# A nanobody against a phage protein, mutation by mutation

The starting design was a 116-residue nanobody, modelled against one face of a phage protein, or possibly a single domain of it.

Target: MTRLPHSLEPKIIHKPRPTQDNPDARDACYIAAWREYDERGKCHFRSVVCSINKHGKLAAYTRTKKALLAAHKDCLDILVYMGRLNSIDLK

Starting nanobody: EVQLVESGGGLVQAGGSLRLSCAASGSISSIYATGWYRQAPGKQRVVVASIDDGGTTRYSNSVKGRFTISRDNAKNTVYLQMNSLKPEDTAVYYCWLLDDLWRLYWGQGTQVTVSS

This is the structural model for those sequences.
């Protein structure tokens, strides 16, 4: 069985967001993260982070999912064919 | 960087056979899967066959039982044996390679024309 390279699903992280009134405050965010090659062939880490506290859970998920799918747009049909994406995620 | 070169296309009568080859060269990192897709003029591409790193094959329903994908690791070459060809199989066939970063490579394509 071939190992999957990285997740095609955004995940939740919690980032410190200290304020004067609450120094332990944390910001719940969705993150989508992937790697890609530049024109010189060097591999770069990429991410999109969207605050759940600021935008709501659905909007944060949707923004990060769209960024992840856009980053892999050339192979989405192949990923659906391979069973690694649900075709409904493309709509 | 990876280069894929397809060959073996041509004109064949319905019911005939062709064998396509895809030679891979260059700096190939970890491969998740390789395979074939085809594209007819004015249509979206359609994945027809794949073979993963462990050798598991998959086929679209339209070619299952007629097409066979195989791999020769010593030659870095993937083959598509196409039997019982139909006019509906007429398309440009592209070999593709998907690596462990979900990066897709494809070649220039090879024309397959099936006459009635």
């Amino acid at each position: 069985m071939t190992r999957l390279p990285h997740s095609l699903e955004p995940k939740i992280i919690h980032k410190p967001r200290p304020t004067q009134d609450n120094p332990d405050a944390r910001d719940a965010c969705y993150i989508a993260a992937w790697r890609e090659y530049d024109e010189r062939g060097k591999c770069h880490f990429r991410s999109v982070v969207c605050s759940i506290n600021k935008h709501g859970k659905l909007a944060a998920y949707t923004r990060t999912k769209k960024a992840l799918l856009a980053a892999h747009k050339d192979c989405l049909d192949i990923l659906v064919y391979m069973g690694r994406l649900n075709s409904i995620d493309l709509k | 960087e990876v280069q894929l070169v397809e060959s073996g296309g041509g004109l064949v009568q319905a019911g005939g056979s062709l064998r396509l080859s895809c030679a891979a060269s260059g700096s190939i990192s970890s491969i998740y899967a390789t395979g074939w897709y085809r594209q007819a003029p004015g249509k979206q591409r359609v994945v027809v066959a794949s073979i993963d790193d462990g050798g598991t094959t998959r086929y679209s329903n339209s070619v299952k039982g007629r097409f066979t994908i195989s791999r020769d690791n010593a030659k870095n070459t993937v083959y598509l044996q196409m039997n019982s060809l139909k006019p509906e199989d007429t398309a440009v066939y592209y070999c593709w390679l998907l690596d462990d970063l979900w990066r897709l490579y494809w070649g220039q394509g090879t024309q397959v024309t099936v006459s009635s």

Nothing here was measured: the structures were predicted, and every statement about binding was inferred from them. Numbering is sequential along each chain and follows no antibody scheme.

The nanobody lay across a target helix bearing I78, Y81 and M82, covering it with framework residue V47 and parts of all three CDRs, while its R45 made a salt bridge to target D77. CDR3 reached further, setting W102 between that helix and the target's N-terminal loop, and L101 against a strand carrying target R35 and Y37.

## The CDR loops on the strand and helix

Round 1 tried I31Q/R103F. Binder I31 in CDR1 had no consistent partner, and R103 in CDR3 lay against target Y37. Relative to the starting design, the pair was predicted to strongly disfavor complex formation. The variant could not be placed reliably on the target, so there were no contacts to show which mutation was responsible.

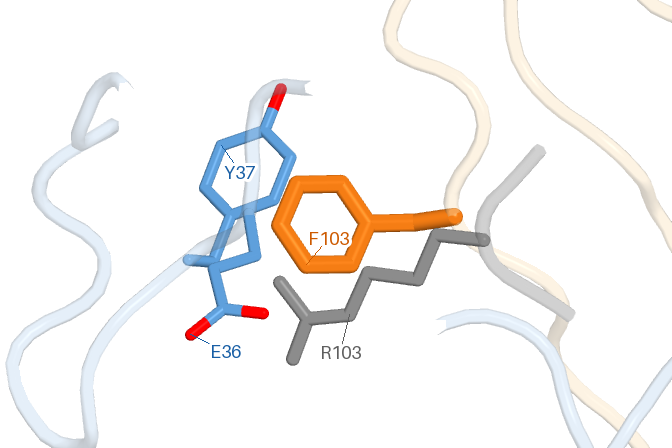
R103F near target E36 and Y37, with the variant laid onto the earlier design's pose, the old side chain gray, the new one orange and target residues blue. Dashes in these pictures mark polar contacts in a single prediction; the description keeps to bonds found in a majority of the models.

Round 2 made L98R, replacing a CDR3 leucine that rested on target C75. The change hurt predicted binding badly, and no dependable pose emerged. A long, charged side chain was probably a poor match for this largely nonpolar spot beside the helix.

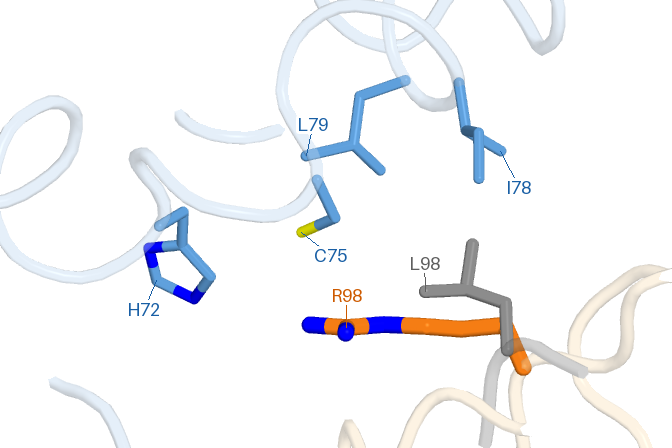
L98R among target H72, C75, I78 and L79.

Round 3, D52Y/L98N, changed the same leucine along with CDR2's D52, which grazed target T2. Grafting the pair onto the starting design greatly loosened its modelled grip, again leaving the pose uncertain. Both results would fit a need for a hydrophobic residue at binder position 98, although the new tyrosine may have contributed here.

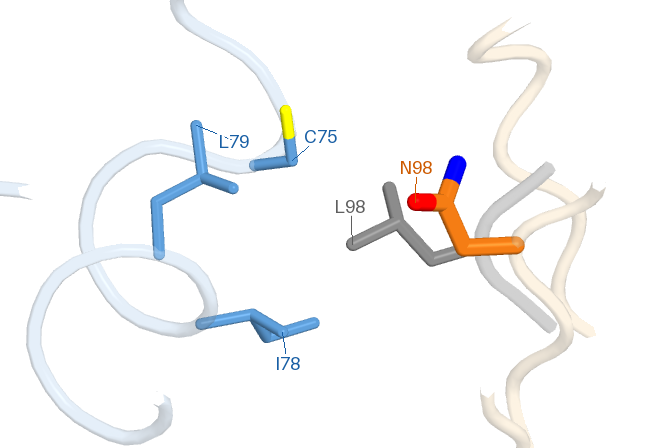
L98N near target C75, I78 and L79, with the variant laid onto the earlier design's pose.

Round 4 tried R58A/D99Q. Binder R58 in CDR2 lay on target Y81, hydrogen-bonded to it through the main chain, and also bonded to the backbone of target M82. Binder D99 only brushed target P5 and Y37. Predicted engagement waned sharply, with no convincing placement. Removing the well-connected arginine seemed the likelier cause, but it was never mutated alone.

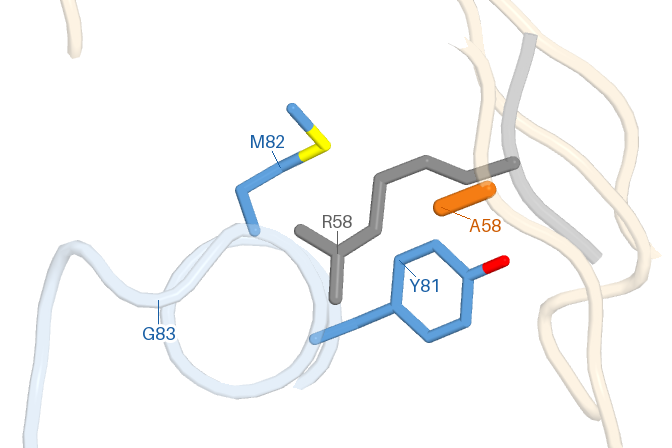
R58A beside target Y81, M82 and G83.

## Between the N-terminal loop and the helix

Round 5 made Y59N/W102Y. Binder Y59 had a main-chain hydrogen bond to target Y81, while W102 sat among target P5, H6, L8, H72, L79 and R84 and bonded to the H6 backbone. With these mutations the predicted interaction was reinforced, and the variant became the best design so far. N59 kept the main-chain bond. Y102 held the same pocket and the H6 bond, but now met target R84 with a hydrogen bond in place of packing. That polar contact may explain the gain, though neither mutation was isolated.

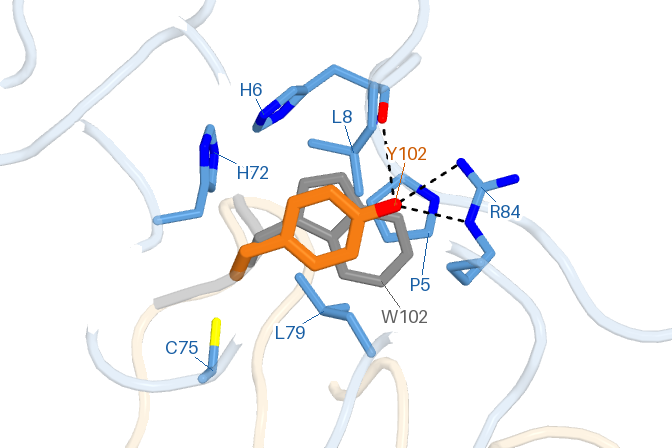
W102Y among target P5, H6, L8, H72, C75, L79 and R84.

Round 6 tried Y32D/L104F. Binder Y32 in CDR1 covered target P5, M82 and R84, and L104 in CDR3 touched target C75 and I78. Relative to the best design so far, the pair was computed to strongly disfavor the complex. D32 traded the ring's packing for a salt bridge to target R84, and F104 added target D74. Meanwhile, binder L98 left target C75, and Y102 lost its bond to target R84. The salt bridge may have been poor payment for the aromatic surface, or the phenylalanine may have crowded its neighbors.

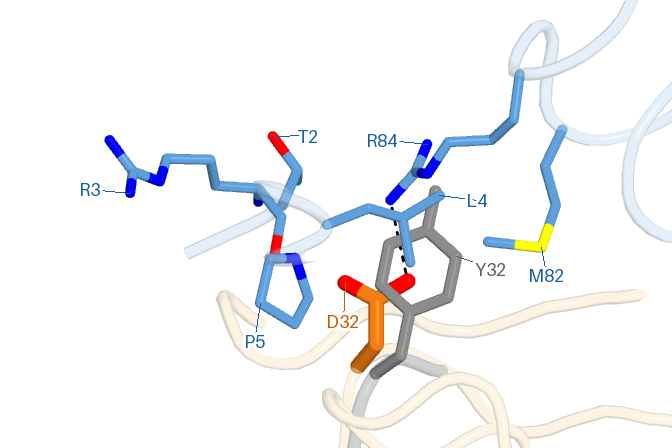
Y32D with target T2, R3, L4, P5, M82 and R84.

Round 7, Y102L/L104R, replaced the pocket tyrosine and the leucine on target C75 and I78. The change hurt predicted binding. L102 reached only target L8 and H72, without the tyrosine's hydrogen bonds. R104 lay on target D74 and I78 and bonded to the D74 backbone, which binder R45 no longer did. An underfilled pocket was a plausible cost, and new contacts along the helix apparently did not offset the losses.

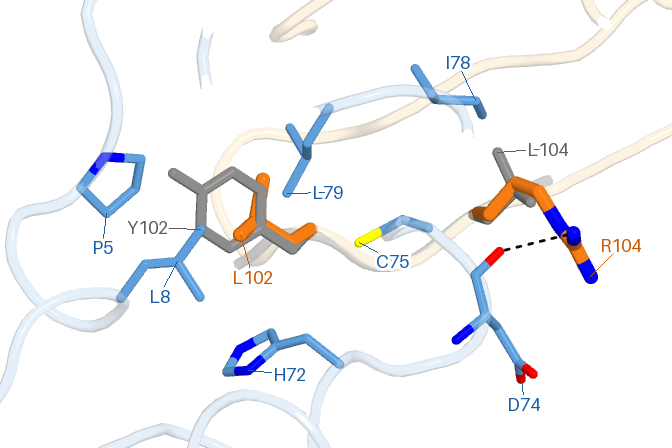
Y102L and L104R with target P5, L8, H72, D74, C75, I78 and L79.

Round 8 made A33D/L101V/L104Y. Binder A33 touched target M82, L101 spanned target R35 and Y37, and L104 still met target C75 and I78. Grafting these onto the best design so far greatly loosened its predicted grip. D33 gained a salt bridge to target R84, and Y104 added target D74. However, V101 lost target Y37, binder Y32 came off target P5 and M82, and Y102 also left P5. As in round 6, new charge pairing seemed not to make up for lost packing.

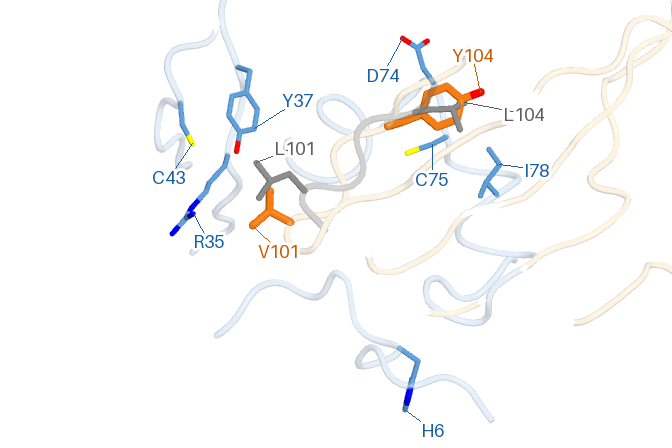
L101V and L104Y with target H6, R35, Y37, C43, D74, C75 and I78.

## CDR3 along the strand

Round 9 tried L101I alone, at the leucine lying on target R35 and Y37. Predicted engagement intensified, and the mutation was carried forward. I101 kept both partners and added target E36, while binder D99 gained a hydrogen bond to target Y37. The two side chains are equal in size, so the benefit probably came from shape, with isoleucine's branching fitting the strand more closely.

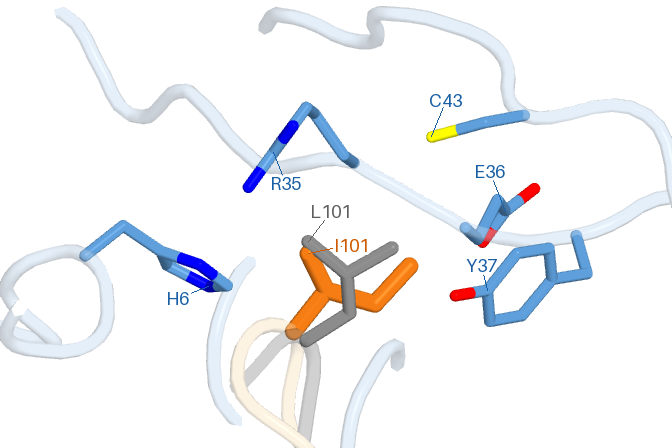
L101I against target H6, R35, E36, Y37 and C43.

Round 10, D99A/R103K, changed two binder residues that met target Y37, the aspartate by a hydrogen bond and the arginine by packing. The mutations undermined the modelled interaction. Neither A99 nor K103 held a lasting contact, and I101 slipped off target E36. The likely reason was a weaker hold on the strand, to which either mutation could have contributed.

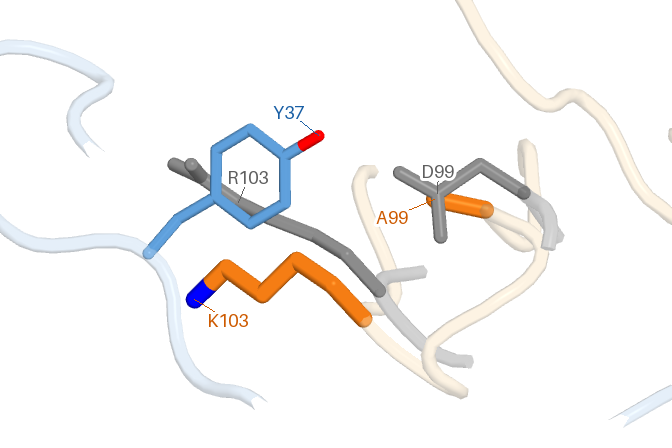
R103K and D99A around target Y37.

Round 11 made I101Y/R103S/L104F. Binder I101 ran along target R35, E36 and Y37, R103 shared that tyrosine, and L104 sat on target C75 and I78. Against the best design so far, the set was predicted to disfavor complex formation. S103 still touched target Y37 and F104 added target D74, but Y101 retained only target R35, and binder D99 lost its hydrogen bond. A bulky ring at 101 may have followed the strand less well, though the other mutations clouded that reading.

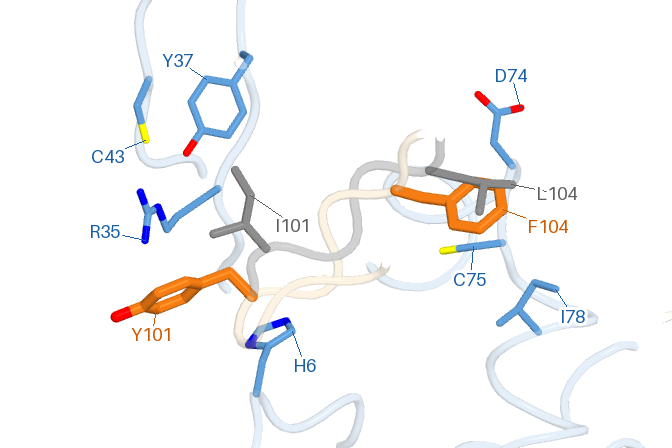
I101Y and L104F with target H6, R35, Y37, C43, D74, C75 and I78.

Round 12 tried D52L/D99N/L104P. Binder D52 now skimmed target M82, D99 bonded to target Y37, and L104 lay on target C75 and I78. The change helped predicted binding, and all three mutations were kept. L52 settled against target T2 and M82, N99 preserved the bond to target Y37, and P104 met target D74 and C75. Binder L98 picked up target I78, S50 reached target M82, and the G54 backbone bonded to target T2, although A33 left M82 and Y102 lost its bond to target H6. Leucine plausibly suited the methionine better than a carboxylate had, and proline may have stiffened CDR3, but the credit could not be divided.

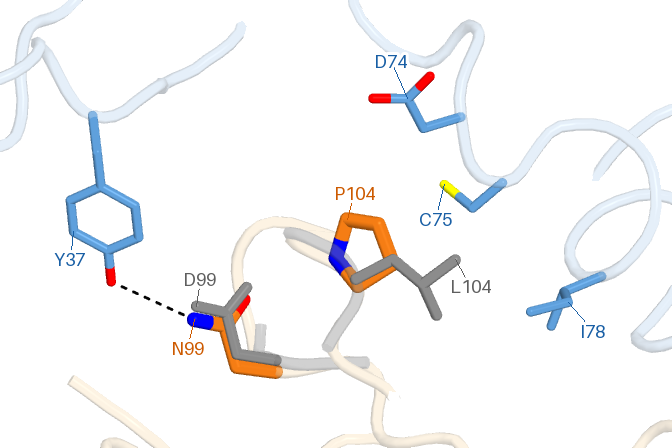
L104P and D99N with target Y37, D74, C75 and I78.

Round 13 made D100Y, at a CDR3 aspartate in glancing contact with target P5 and H6. Adding it to the best design so far loosened the computed grip. Y100 packed against target L4 and L8, and A33 regained target M82, but S50 lost M82 and L98 lost target I78. Accommodating the ring may have shifted the nanobody on the helix.

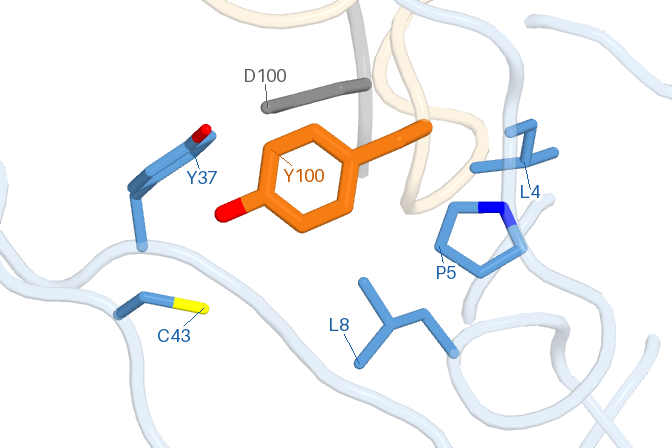
D100Y near target L4, P5, L8, Y37 and C43.

## CDR2 and the edges of the interface

Round 14 tried D53S/N59Y/I101E. Binder D53 and N59 only brushed target T2 and Y81, respectively, while I101 lay along the strand. Predicted engagement waned steeply. S53 stayed marginal, and Y59 recovered its main-chain bond to target Y81. E101 touched target R35 and hydrogen-bonded to target Y37, but no longer packed against that ring or target E36, and it formed no salt bridge. The loss of hydrophobic cover at 101 was the most plausible cause among the three.

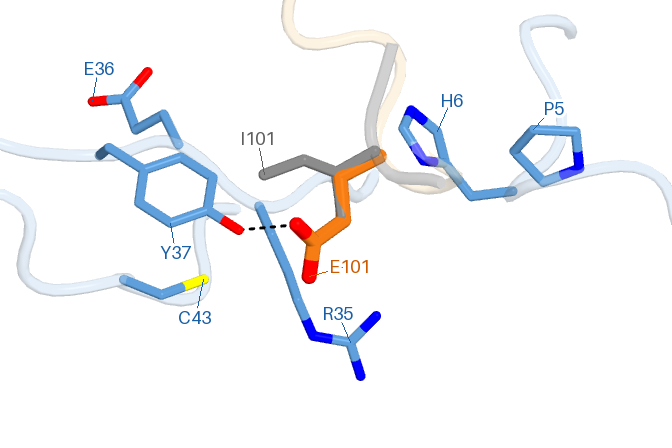
I101E with target P5, H6, R35, E36, Y37 and C43.

Round 15 made N59L, where the asparagine scarcely reached target Y81. The predicted interaction was essentially undisturbed, and N59 was retained. L59 was just as peripheral, suggesting that the side chain here contributed little.

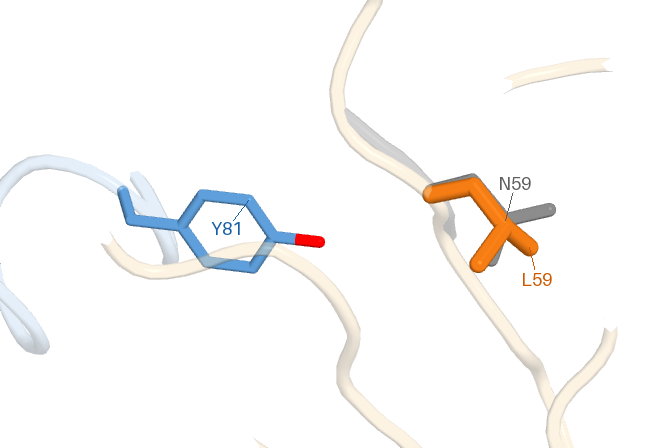
N59L beside target Y81.

Round 16, D100S, returned to the aspartate at the fringe of target P5 and H6. Relative to the best design so far, it left predicted complex formation about the same and was not adopted. S100 made the same faint contacts, so the charge seemed dispensable, and a small residue appeared easier to accommodate than tyrosine.

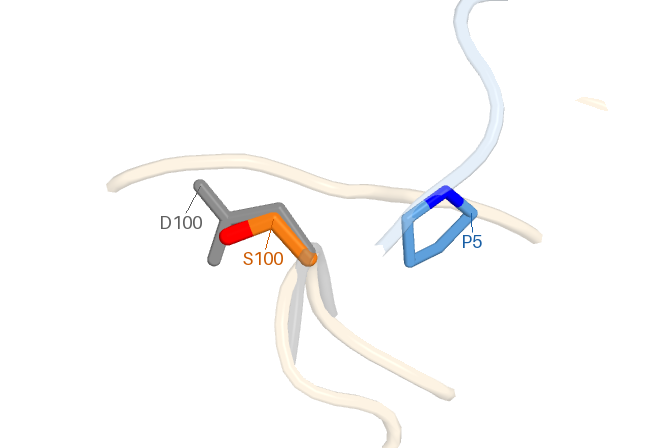
D100S beside target P5.

Round 17 tried S50I/D53G/R58G in CDR2. Binder S50 touched target Y81 and M82, D53 grazed target T2, and R58 both packed against and hydrogen-bonded to target Y81. The change severely hurt predicted binding. I50 and G53 kept their predecessors' contacts, but G58 all but lost target Y81, even as the backbones of binder N59 and S60 bonded to it. Binder L52 also left target M82, and Y32 left target R84. Together with round 4, this pointed toward a need for R58, although two new glycines could also have slackened the loop.

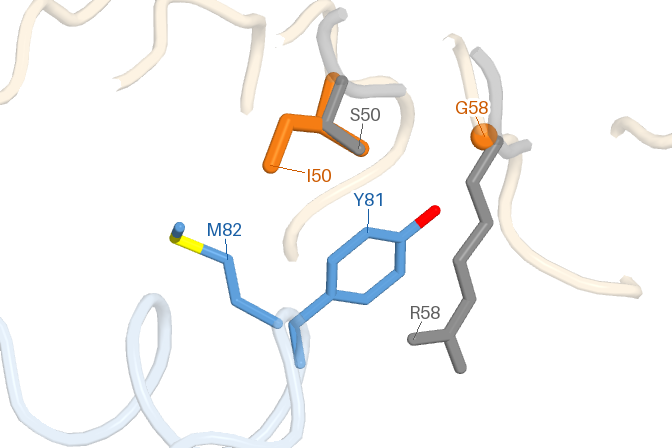
S50I and R58G against target Y81 and M82.

## The interface as a whole

The best design overall came from round 12. It carried D52L/Y59N/D99N/L101I/W102Y/L104P, had a confidently modelled interface, and was predicted to bind far better than the start.

Final nanobody: EVQLVESGGGLVQAGGSLRLSCAASGSISSIYATGWYRQAPGKQRVVVASILDGGTTRNSNSVKGRFTISRDNAKNTVYLQMNSLKPEDTAVYYCWLLNDIYRPYWGQGTQVTVSS

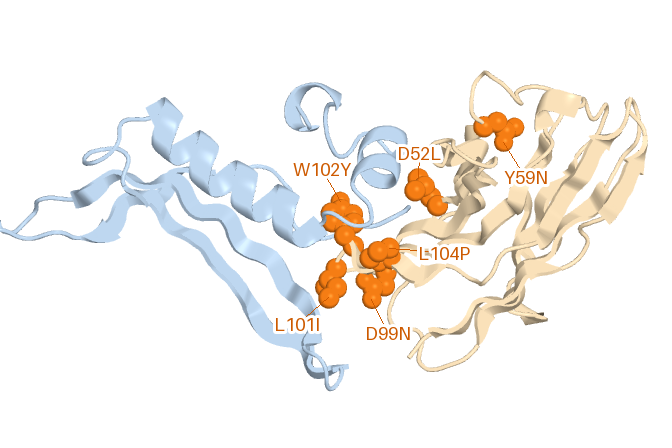
The final complex, with the target pale blue, the binder pale orange and the side chains that differ from the start shown as orange spheres.

The predictions favored a binder that held the target's helix, N-terminal loop and strand together. Along the helix, that meant hydrophobic V47, L52, W96 and L98, with R58 on target Y81 and R45 paired with target D77. Toward the N-terminal loop, it meant aromatic rings at binder positions 32 and 102, with tyrosine at both in the best design. On the strand, isoleucine was preferred at 101, supported by R103 and by a hydrogen-bonding residue at 99 facing target Y37. Compact proline was accepted at binder position 104, while 59 tolerated asparagine or leucine, and 100 aspartate or serine.

The predictions went against polar or charged residues at binder position 98, a large ring at 100, truncation of R58, leucine at 102, aromatics or arginine at 104, and acids at 32, 33 or 101. Most of these appeared only alongside other mutations, so the firmest lessons were to favor isoleucine at 101 and to avoid arginine at 98 and tyrosine at 100. More broadly, the predictions favored keeping close packing over trading it for new salt bridges.